Q: The target is a sigma-70 family RNA polymerase sigma factor from Alkaliphilus peptidifermentans: MVGYRHQISNQGGNIMGIGKFKMDTSKELQGVLSNINQLSSLRYTSSGYDASDILIDYLRAYEKAGLTEKQEKIINLVYKREYTQKEAAEILGCSQQAVQQHIKASFKKIVEAYKGDLPGEQGK

The starting nanobody is: QVQLVESGGGLVQAGGSLRLSCAASGFTISSKFTAWYRQAPGKEREWVAAISPRNGYTRYADSVKGRFTISRDNAKNTVYLQMNSLKPEDTAVYYCNVDRDTWRIFGPDYWGQGTQVTVSA

Backbone model:
């Protein structure tokens, strides 16, 4: 996890390929969400085409996922606002385990929505 | 109303230092992801540095790492870019960008007007 965020660069010679992010699994989605702010910041550069493509795919899947209002708030707190799960739990007045379970459920919904858009990957 | 105002640019000799400020009004800057960009004439805009909301985790482009420091003063609602060991290639207009708090929208962020930095050889 740690190296993922530190390896995104728009101009360095030691670039990890952000254009290879996928969201077919919860682990891959974790990679996108853990870097969501950095990916967003790269949209405004000429080297940001891959970041924009990933963000568009993520946004499309997110909008289709049907997250509850609480799930949306949790994703925003942990990944957009970069609170720890413990801090998010304190803000929401629930247990850290409840936050973790909501994240797991949210990831499942987003991954399913992403995969439902792929040709020949239709689930029921 | 939301405003971002950059300041602190100017003309400086190579090896010199400048400190840019990005002052926010109408929202709490510490709750937002803030980034600095720069654009030289005839060149594409490039990302320079960013600071995470709350915990203040910082990130830098390789070209400025070790020379530039992004920081935040929550009492002044301001993000800074301390630029040391300046080189002529750092010459550009520097822009502050604050990501909107929009878990529902990937729309336009807030931008400042820009501040010119000119580094002479």
């Amino acid at each position: 996890m740690v190296g993922y965020r530190h390896q995104i660069s728009n101009q360095g010679g030691n670039i990890m390929g952000i254009g290879k992010f996928k969201m077919d699994t919860s682990k891959e989605l974790q990679g996108v969400l853990s870097n969501i702010n950095q990916l967003s910041s790269l949209r405004y550069t000429s080297s940001g085409y891959d970041a924009s493509d990933i963000l568009i795919d993520y946004l499309r899947a997110y909008e289709k996922a049907g997250l509850t209002e609480k799930q949306e708030k949790i994703i925003n707190l942990v990944y957009k606002r970069e609170y720890t799960q413990k801090e998010a739990a304190e803000i929401l007045g629930c247990s850290q385990q409840a936050v973790q379970q909501h994240i797991k459920a949210s990831f499942k919904k987003i991954v399913e929505a992403y995969k439902g858009d792929l040709p020949g990957e239709q689930g029921k | 109303q939301v405003q971002l105002v950059e300041s602190g640019g100017g003309l400086v000799q190579a090896g010199g230092s400048l400190r840019l400020s990005c002052a926010a009004s109408g929202f709490t800057i510490s709750s937002k992801f803030t980034a600095w960009y720069r654009q030289a004439p005839g060149k594409e805009r490039e990302w320079v540095a960013a600071i995470s909301p709350r915990n203040g985790y910082t990130r830098y482009a390789d070209s400025v790492k070790g020379r530039f420091t992004i920081s935040r003063d929550n009492a002044k609602n301001t993000v800074y870019l301390q630029m040391n060991s300046l080189k002529p290639e750092d010459t550009a207009v520097y822009y502050c960008n604050v990501d909107r708090d929009t878990w529902r929208i990937f729309g336009p962020d807030y931008w400042g007007q820009g501040t010119q930095v000119t580094v002479s050889a």

A: Every structure and binding effect here is computed rather than measured.

Q: Numbering sequentially along each chain, does the binder bind more or less avidly after p.Ile105Phe, p.Phe106Asp and p.Asp109Arg?

A: More avidly, the predictions suggest, so this mutant becomes the reference. Phe105 packs against target Arg43, where isoleucine had no stable contact. Position 106 leaves the target's Leu55, Tyr58 and Leu59, and 109 trades its Arg43 salt bridge for a like-charge pairing. New contacts from binder Phe33 and Trp47 to target Ser41 may help offset those losses.

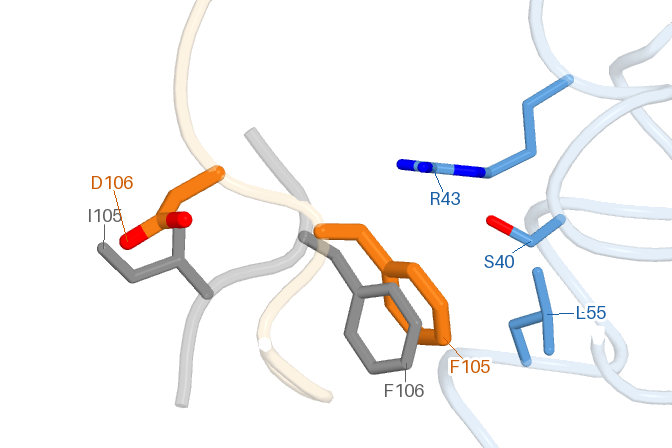
Changes p.Ile105Phe and p.Phe106Asp are overlaid on the new pose, with old side chains gray, new ones orange, and target Ser40, Arg43 and Leu55 blue. In every panel, a dashed line is a polar contact in that particular model; the text follows the consensus of the predictions, so the two can differ.

Q: What happens to binding with p.Phe33Trp and p.Arg59Ser?

A: Predicted binding gets much weaker, and no reliable pose emerges. Phe33 lies against target Asn37, Gln38 and Ser41, and Arg59 against Gln38. Tryptophan may be too bulky, or serine too short.

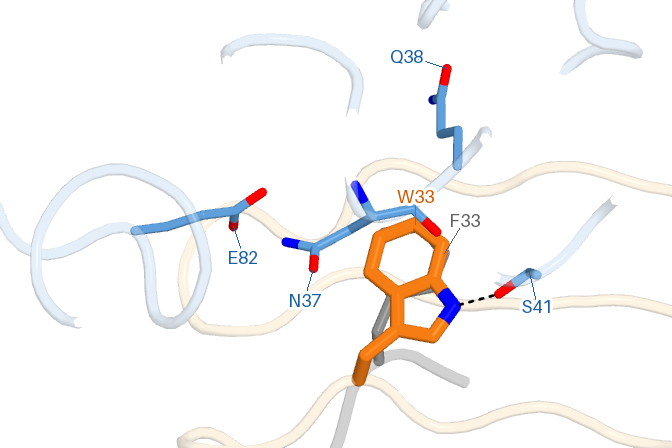
Change p.Phe33Trp appears beside target Asn37, Gln38 and Ser41.

Q: Do p.Tyr57Thr, p.Asp101Glu and p.Thr102Ile make the association less stable?

A: Yes, the modelled association is less stable. Position 57 loses a faint touch on target Met1, while 101 and 102 still only graze target Lys80. The binder shifts, but these marginal contacts explain little.

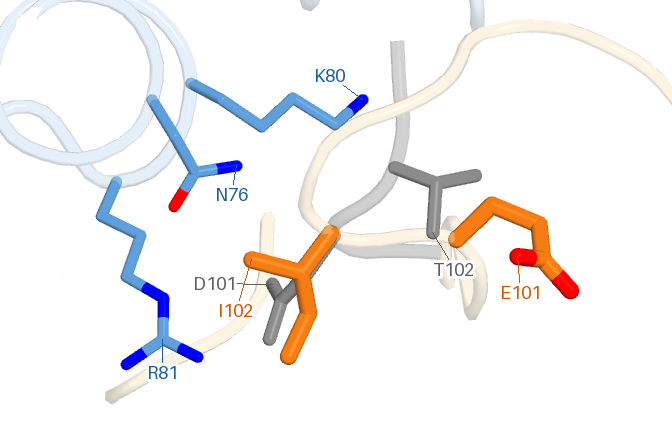
Changes p.Thr102Ile and p.Asp101Glu are overlaid near target Asn76, Lys80 and Arg81.

Q: Do p.Pro53Ile and p.Arg100Ser strengthen binding?

A: No, computed binding gets far weaker. Position 53 moves from target Glu82 to Arg81, and 100 loses its backbone hydrogen bond to target Lys80. Binder Phe33 and Trp47 also lose contacts with target Ser41, suggesting that altered loop shapes disturb more distant packing.

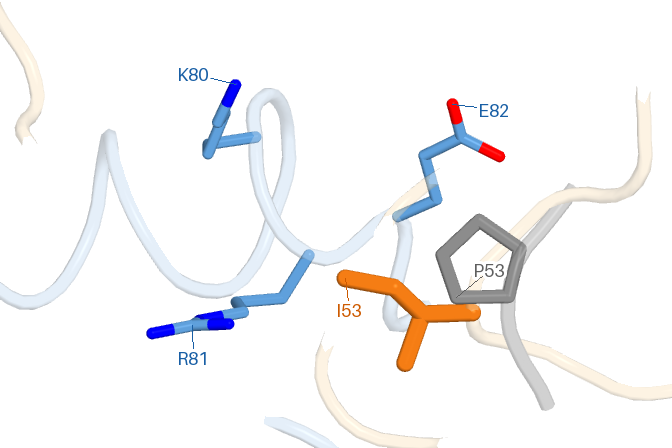
Change p.Pro53Ile is shown with target Lys80, Arg81 and Glu82.

Q: Should I prioritize p.Phe33Asn with p.Asp99Leu when choosing binders to make?

A: No, expected binding falls sharply, with no dependable pose. Asparagine removes the ring lying on the target helix, and leucine cannot reproduce Asp99's salt bridges to target Arg43 and Lys80 or its hydrogen bond to Ser40. Either loss could be responsible.

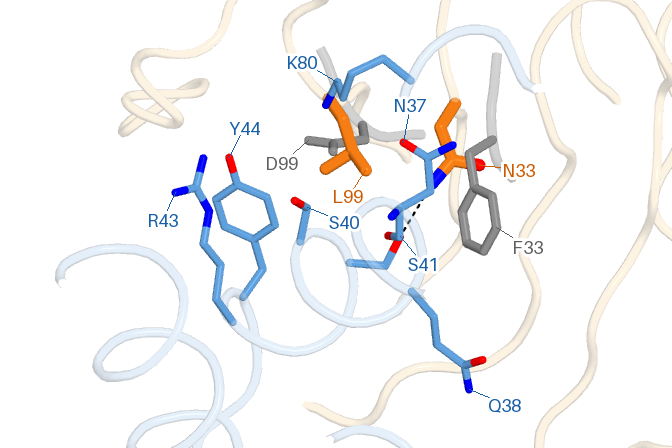
Changes p.Asp99Leu and p.Phe33Asn appear with target Asn37, Ser41, Arg43 and Lys80.

Q: After p.Trp103Ser and p.Gly107Ser, does it bind more or less avidly?

A: More avidly, by prediction, making this the new reference. Position 103 gives up packing on target Tyr58, Asn76 and Lys80, keeping only a brush with Asn76. However, binder Thr102, Arg104 and the previously uninvolved 107 gain backbone hydrogen bonds to target Asn76, Lys80 and Arg43, respectively, and Phe105 reaches target Ile36. Removing the bulky tryptophan may let CDR3 settle closer, though neither change is tested alone.

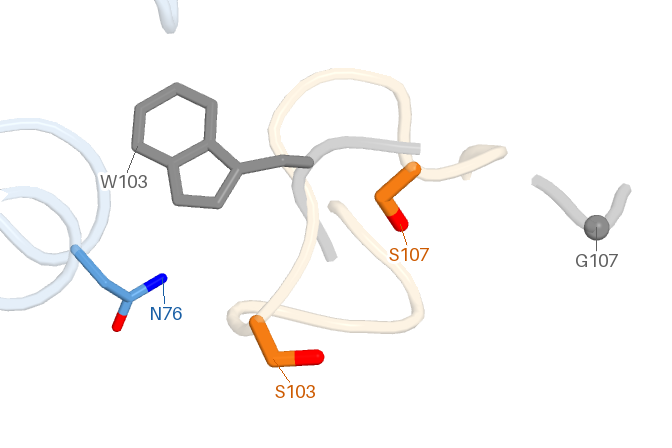
Changes p.Trp103Ser and p.Gly107Ser are overlaid near target Asn76.

Q: What happens if we go with p.Ser52Phe, p.Asp99Glu and p.Asp101Gly?

A: Modelled binding weakens greatly, leaving the pose uncertain. Phenylalanine cannot make Ser52's hydrogen bond to target Glu82 and may crowd CDR2. The longer Glu99 might strain the salt bridge to target Lys80, which Asp101 only skims.

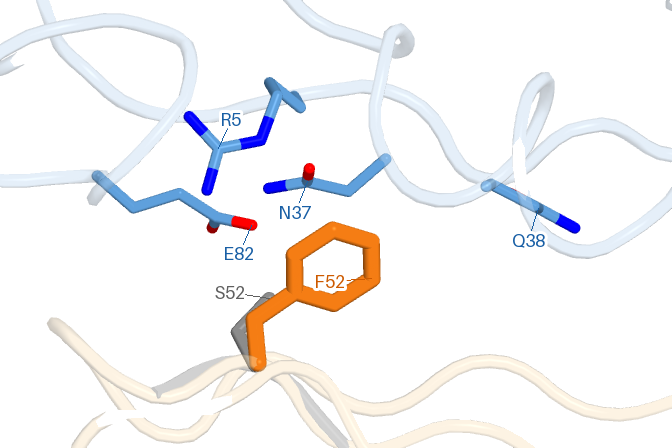
Change p.Ser52Phe is laid onto the earlier pose beside target Asn37, Gln38 and Glu82.

Q: Do p.Ser52Gln, p.Phe105Tyr and p.Asp106Leu destabilize the association?

A: Yes, predicted stability drops steeply, without a trustworthy pose. Glutamine adds bulk beside target Glu82, and leucine replaces an aspartate resting on target Leu59. Phe105 nestles among target Ile36, Tyr58, Ile75 and Lys80, a largely nonpolar pocket that may not accommodate tyrosine's hydroxyl.

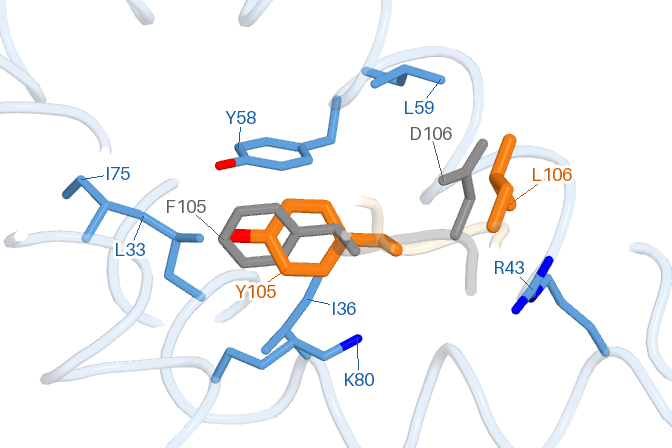
Changes p.Phe105Tyr and p.Asp106Leu appear among target Ile36, Tyr58, Leu59 and Ile75.

Q: Do p.Thr102Ile and p.Asp106Tyr strengthen binding?

A: No, it is predicted to be much weaker. Position 102 exchanges its backbone hydrogen bond to target Asn76 for packing on Lys80, while 106 leaves target Leu59 and just brushes Arg43. The pose moves, and binder Arg104 and Ser107 lose their backbone bonds too, suggesting CDR3 is unseated.

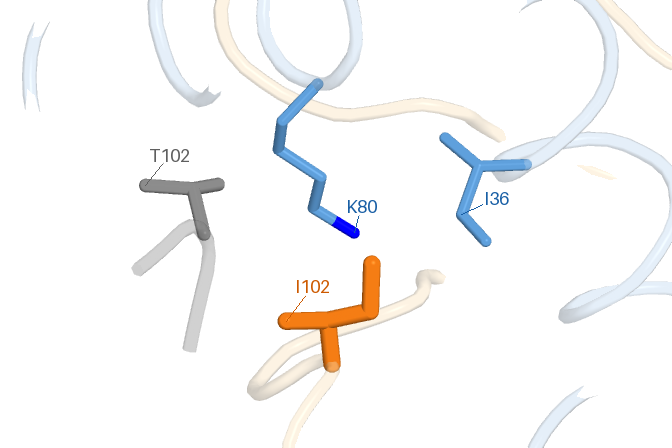
Change p.Thr102Ile is overlaid near target Ile36 and Lys80.

Q: Should p.Arg59Glu with p.Asp99Glu be a priority?

A: No, computed binding falls a long way. Glu59 removes a like-charge pairing with target Arg5 and hydrogen-bonds to target Ser9 instead of Gln38. Glu99 keeps the salt bridge to target Lys80, while binder Asp62 leaves target Gln11. These modest differences don't explain so large a drop.

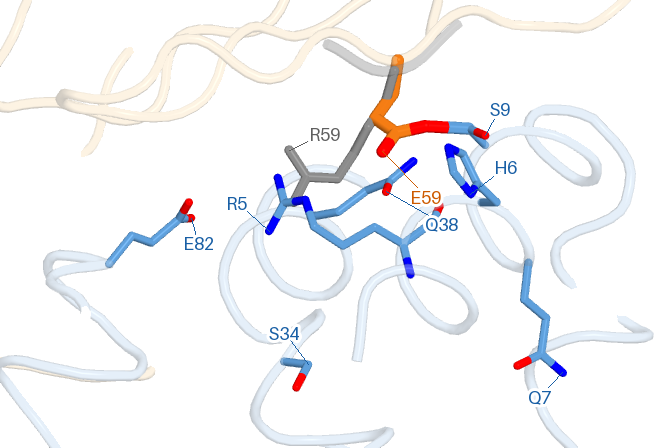
Change p.Arg59Glu is shown with target Arg5, Ser9, Gln38 and Glu82.

Q: After p.Tyr57Asp, p.Arg104Thr and p.Ser107Gly, is binding more or less avid?

A: Far less avid, as modelled. Position 57 stops packing against target Arg5, and 104 and 107 lose their backbone hydrogen bonds to target Lys80 and Arg43. Side chains influence backbone shape, so these replacements may loosen CDR3.

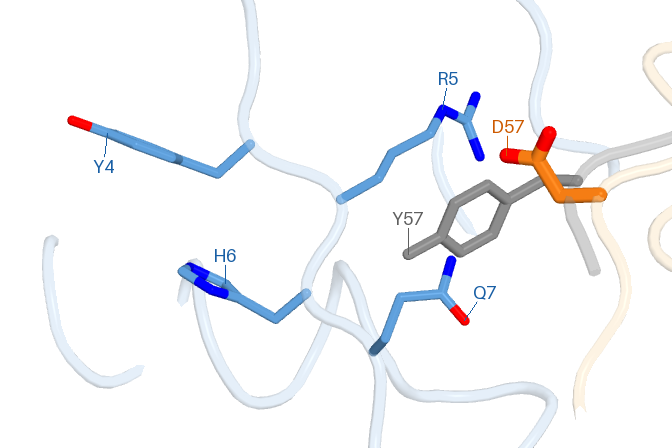
Change p.Tyr57Asp appears beside target Tyr4, Arg5, His6 and Gln7.

Q: What happens to binding with p.Arg54Glu and p.Asp106Phe?

A: It is expected to weaken severely, and no convincing pose remains. Arg54 hydrogen-bonds to the backbone of target Arg81 and leans on Tyr83, so reversing its charge near target Glu82 may be costly. Phenylalanine also adds bulk where Asp106 meets target Leu59.

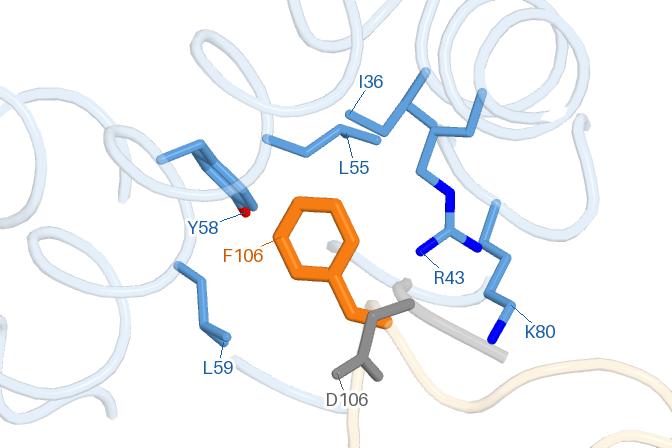
Change p.Asp106Phe is shown with target Leu55, Tyr58 and Leu59.

Q: Do p.Arg54Ile, p.Phe105Ile and p.Asp106Glu make the complex less stable?

A: Yes, much less stable by prediction, with its pose unresolved. Ile54 lacks arginine's charge and reach near target Arg81 and Tyr83, Ile105 may underfill the pocket at target Ile36 and Tyr58, and Glu106 lengthens the acid beside target Leu59.

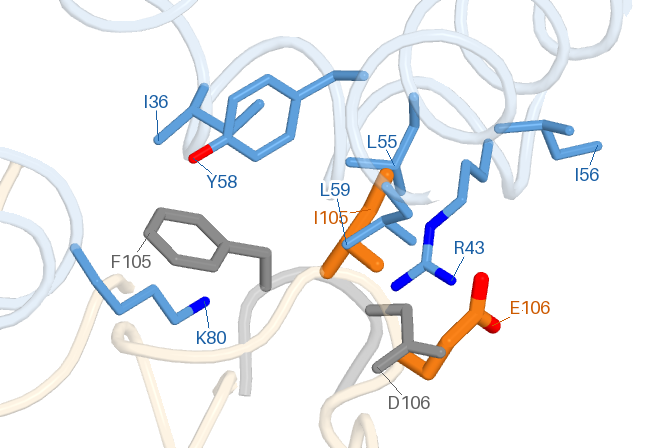
Changes p.Phe105Ile and p.Asp106Glu are laid onto the earlier pose near target Ile36, Tyr58 and Leu59.

Q: Do p.Ser52Gly and p.Thr58Gly strengthen binding?

A: Yes, predicted binding strengthens, and this mutant becomes the reference. Position 52 loses its hydrogen bond to target Glu82, and 58 has no lasting contact either way. Binder Pro53 now packs against target Arg81, while Arg54 trades its bond to that residue's backbone for packing on target Glu82 and a salt bridge to Glu87. Glycine's flexibility may let CDR2 fit better.

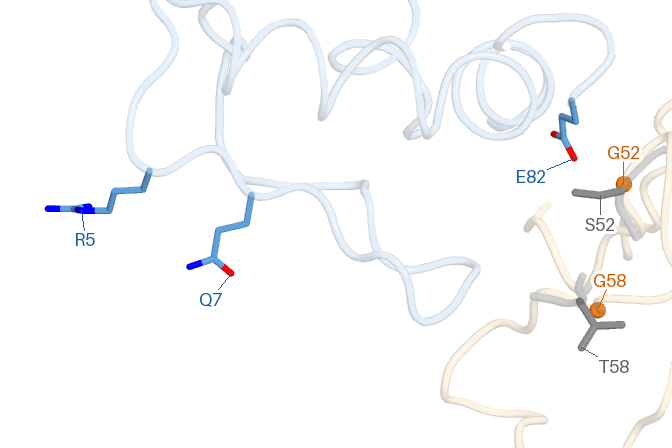
Changes p.Ser52Gly and p.Thr58Gly appear with target Arg5, Gln7 and Glu82.

Q: Should I prioritize p.Arg54Glu, p.Tyr57Ile and p.Asp106Phe?

A: No, modelled binding falls. Position 54 switches its salt bridge from target Glu87 to Arg81, so an acid can find a partner here. But 57 loses its hydrogen bond to the backbone of target Asn10, and 106 loses its backbone bond to target Arg43 while still contacting Leu55 and Leu59. The losses may outweigh the new pairing.

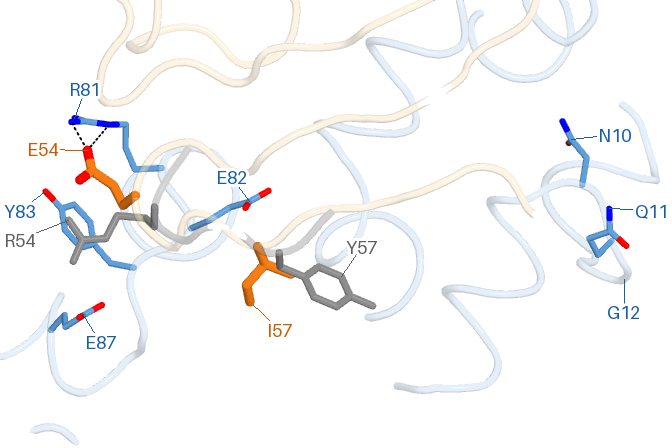
Changes p.Arg54Glu and p.Tyr57Ile are shown with target Asn10, Arg81, Tyr83 and Glu87.

Q: After p.Ser103Phe and p.Phe105Tyr, does it bind more or less avidly?

A: Much less avidly, the computation suggests. Position 103 turns a light touch on target Asn76 into a backbone hydrogen bond. However, 105 leaves the target's hydrophobic pocket, making a backbone bond to Arg43 instead, and binder Arg104, Asp106 and Ser107 lose theirs. Either the added hydroxyl or renewed bulk at 103 could displace the loop.

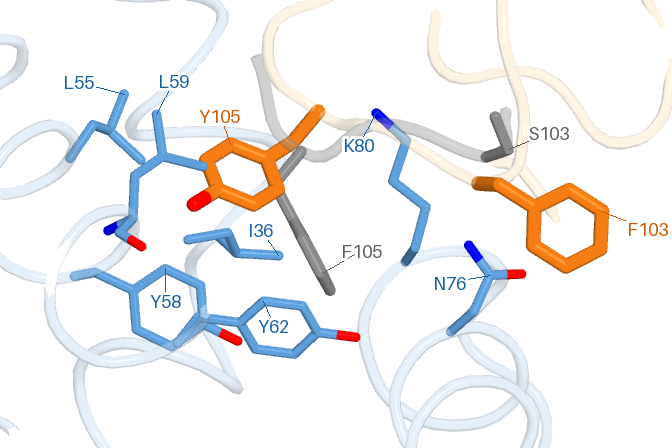
Changes p.Phe105Tyr and p.Ser103Phe appear among target Ile36, Tyr58, Tyr62 and Asn76.

Q: Which design comes out best overall?

A: The one carrying p.Ser52Gly, p.Thr58Gly, p.Trp103Ser, p.Ile105Phe, p.Phe106Asp, p.Gly107Ser and p.Asp109Arg. It has a confidently modelled interface and is predicted to bind far better than the start.

Its sequence is: QVQLVESGGGLVQAGGSLRLSCAASGFTISSKFTAWYRQAPGKEREWVAAIGPRNGYGRYADSVKGRFTISRDNAKNTVYLQMNSLKPEDTAVYYCNVDRDTSRFDSPRYWGQGTQVTVSA

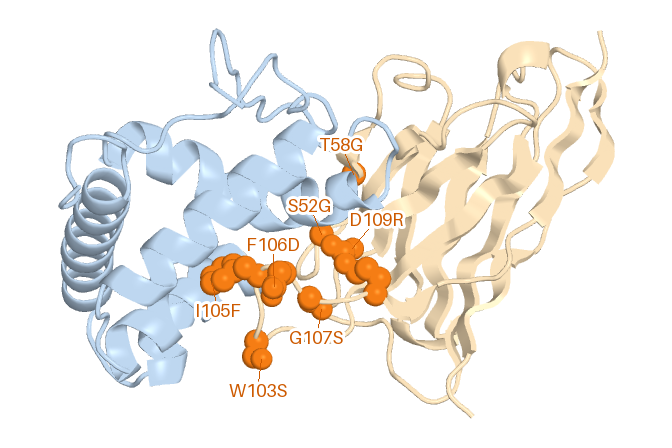
The final complex shows the target in pale blue and the binder in pale orange, with changed side chains as orange spheres.

Q: What does this target want from a binder?

A: Since the changes come in groups, individual preferences are inferences. In CDR3, the predictions favor a nonpolar ring, Phe105, among target Ile36, Tyr58, Leu59, Tyr62 and Ile75, and a short acid, Asp99, against target Lys80. They also favor small polar residues at 103, 106 and 107, in a loop that makes backbone hydrogen bonds to target Arg43, Asn76 and Lys80.

In CDR2, they favor glycines at 52 and 58, Pro53 against target Arg81, arginines at 54 and 59 facing target Glu87 and Glu82, and Tyr57 bonding to target Asn10. The binder's aromatic Phe33, Tyr37, Trp47 and Trp111 cover the target from Asn37 to Thr45, though only Phe33 is varied.

The predictions disfavor combinations that put bulk at 52 or 103, replace Phe33, Arg54, Asp99 or Phe105, or break CDR3's backbone bonds, even when the substitutions look conservative.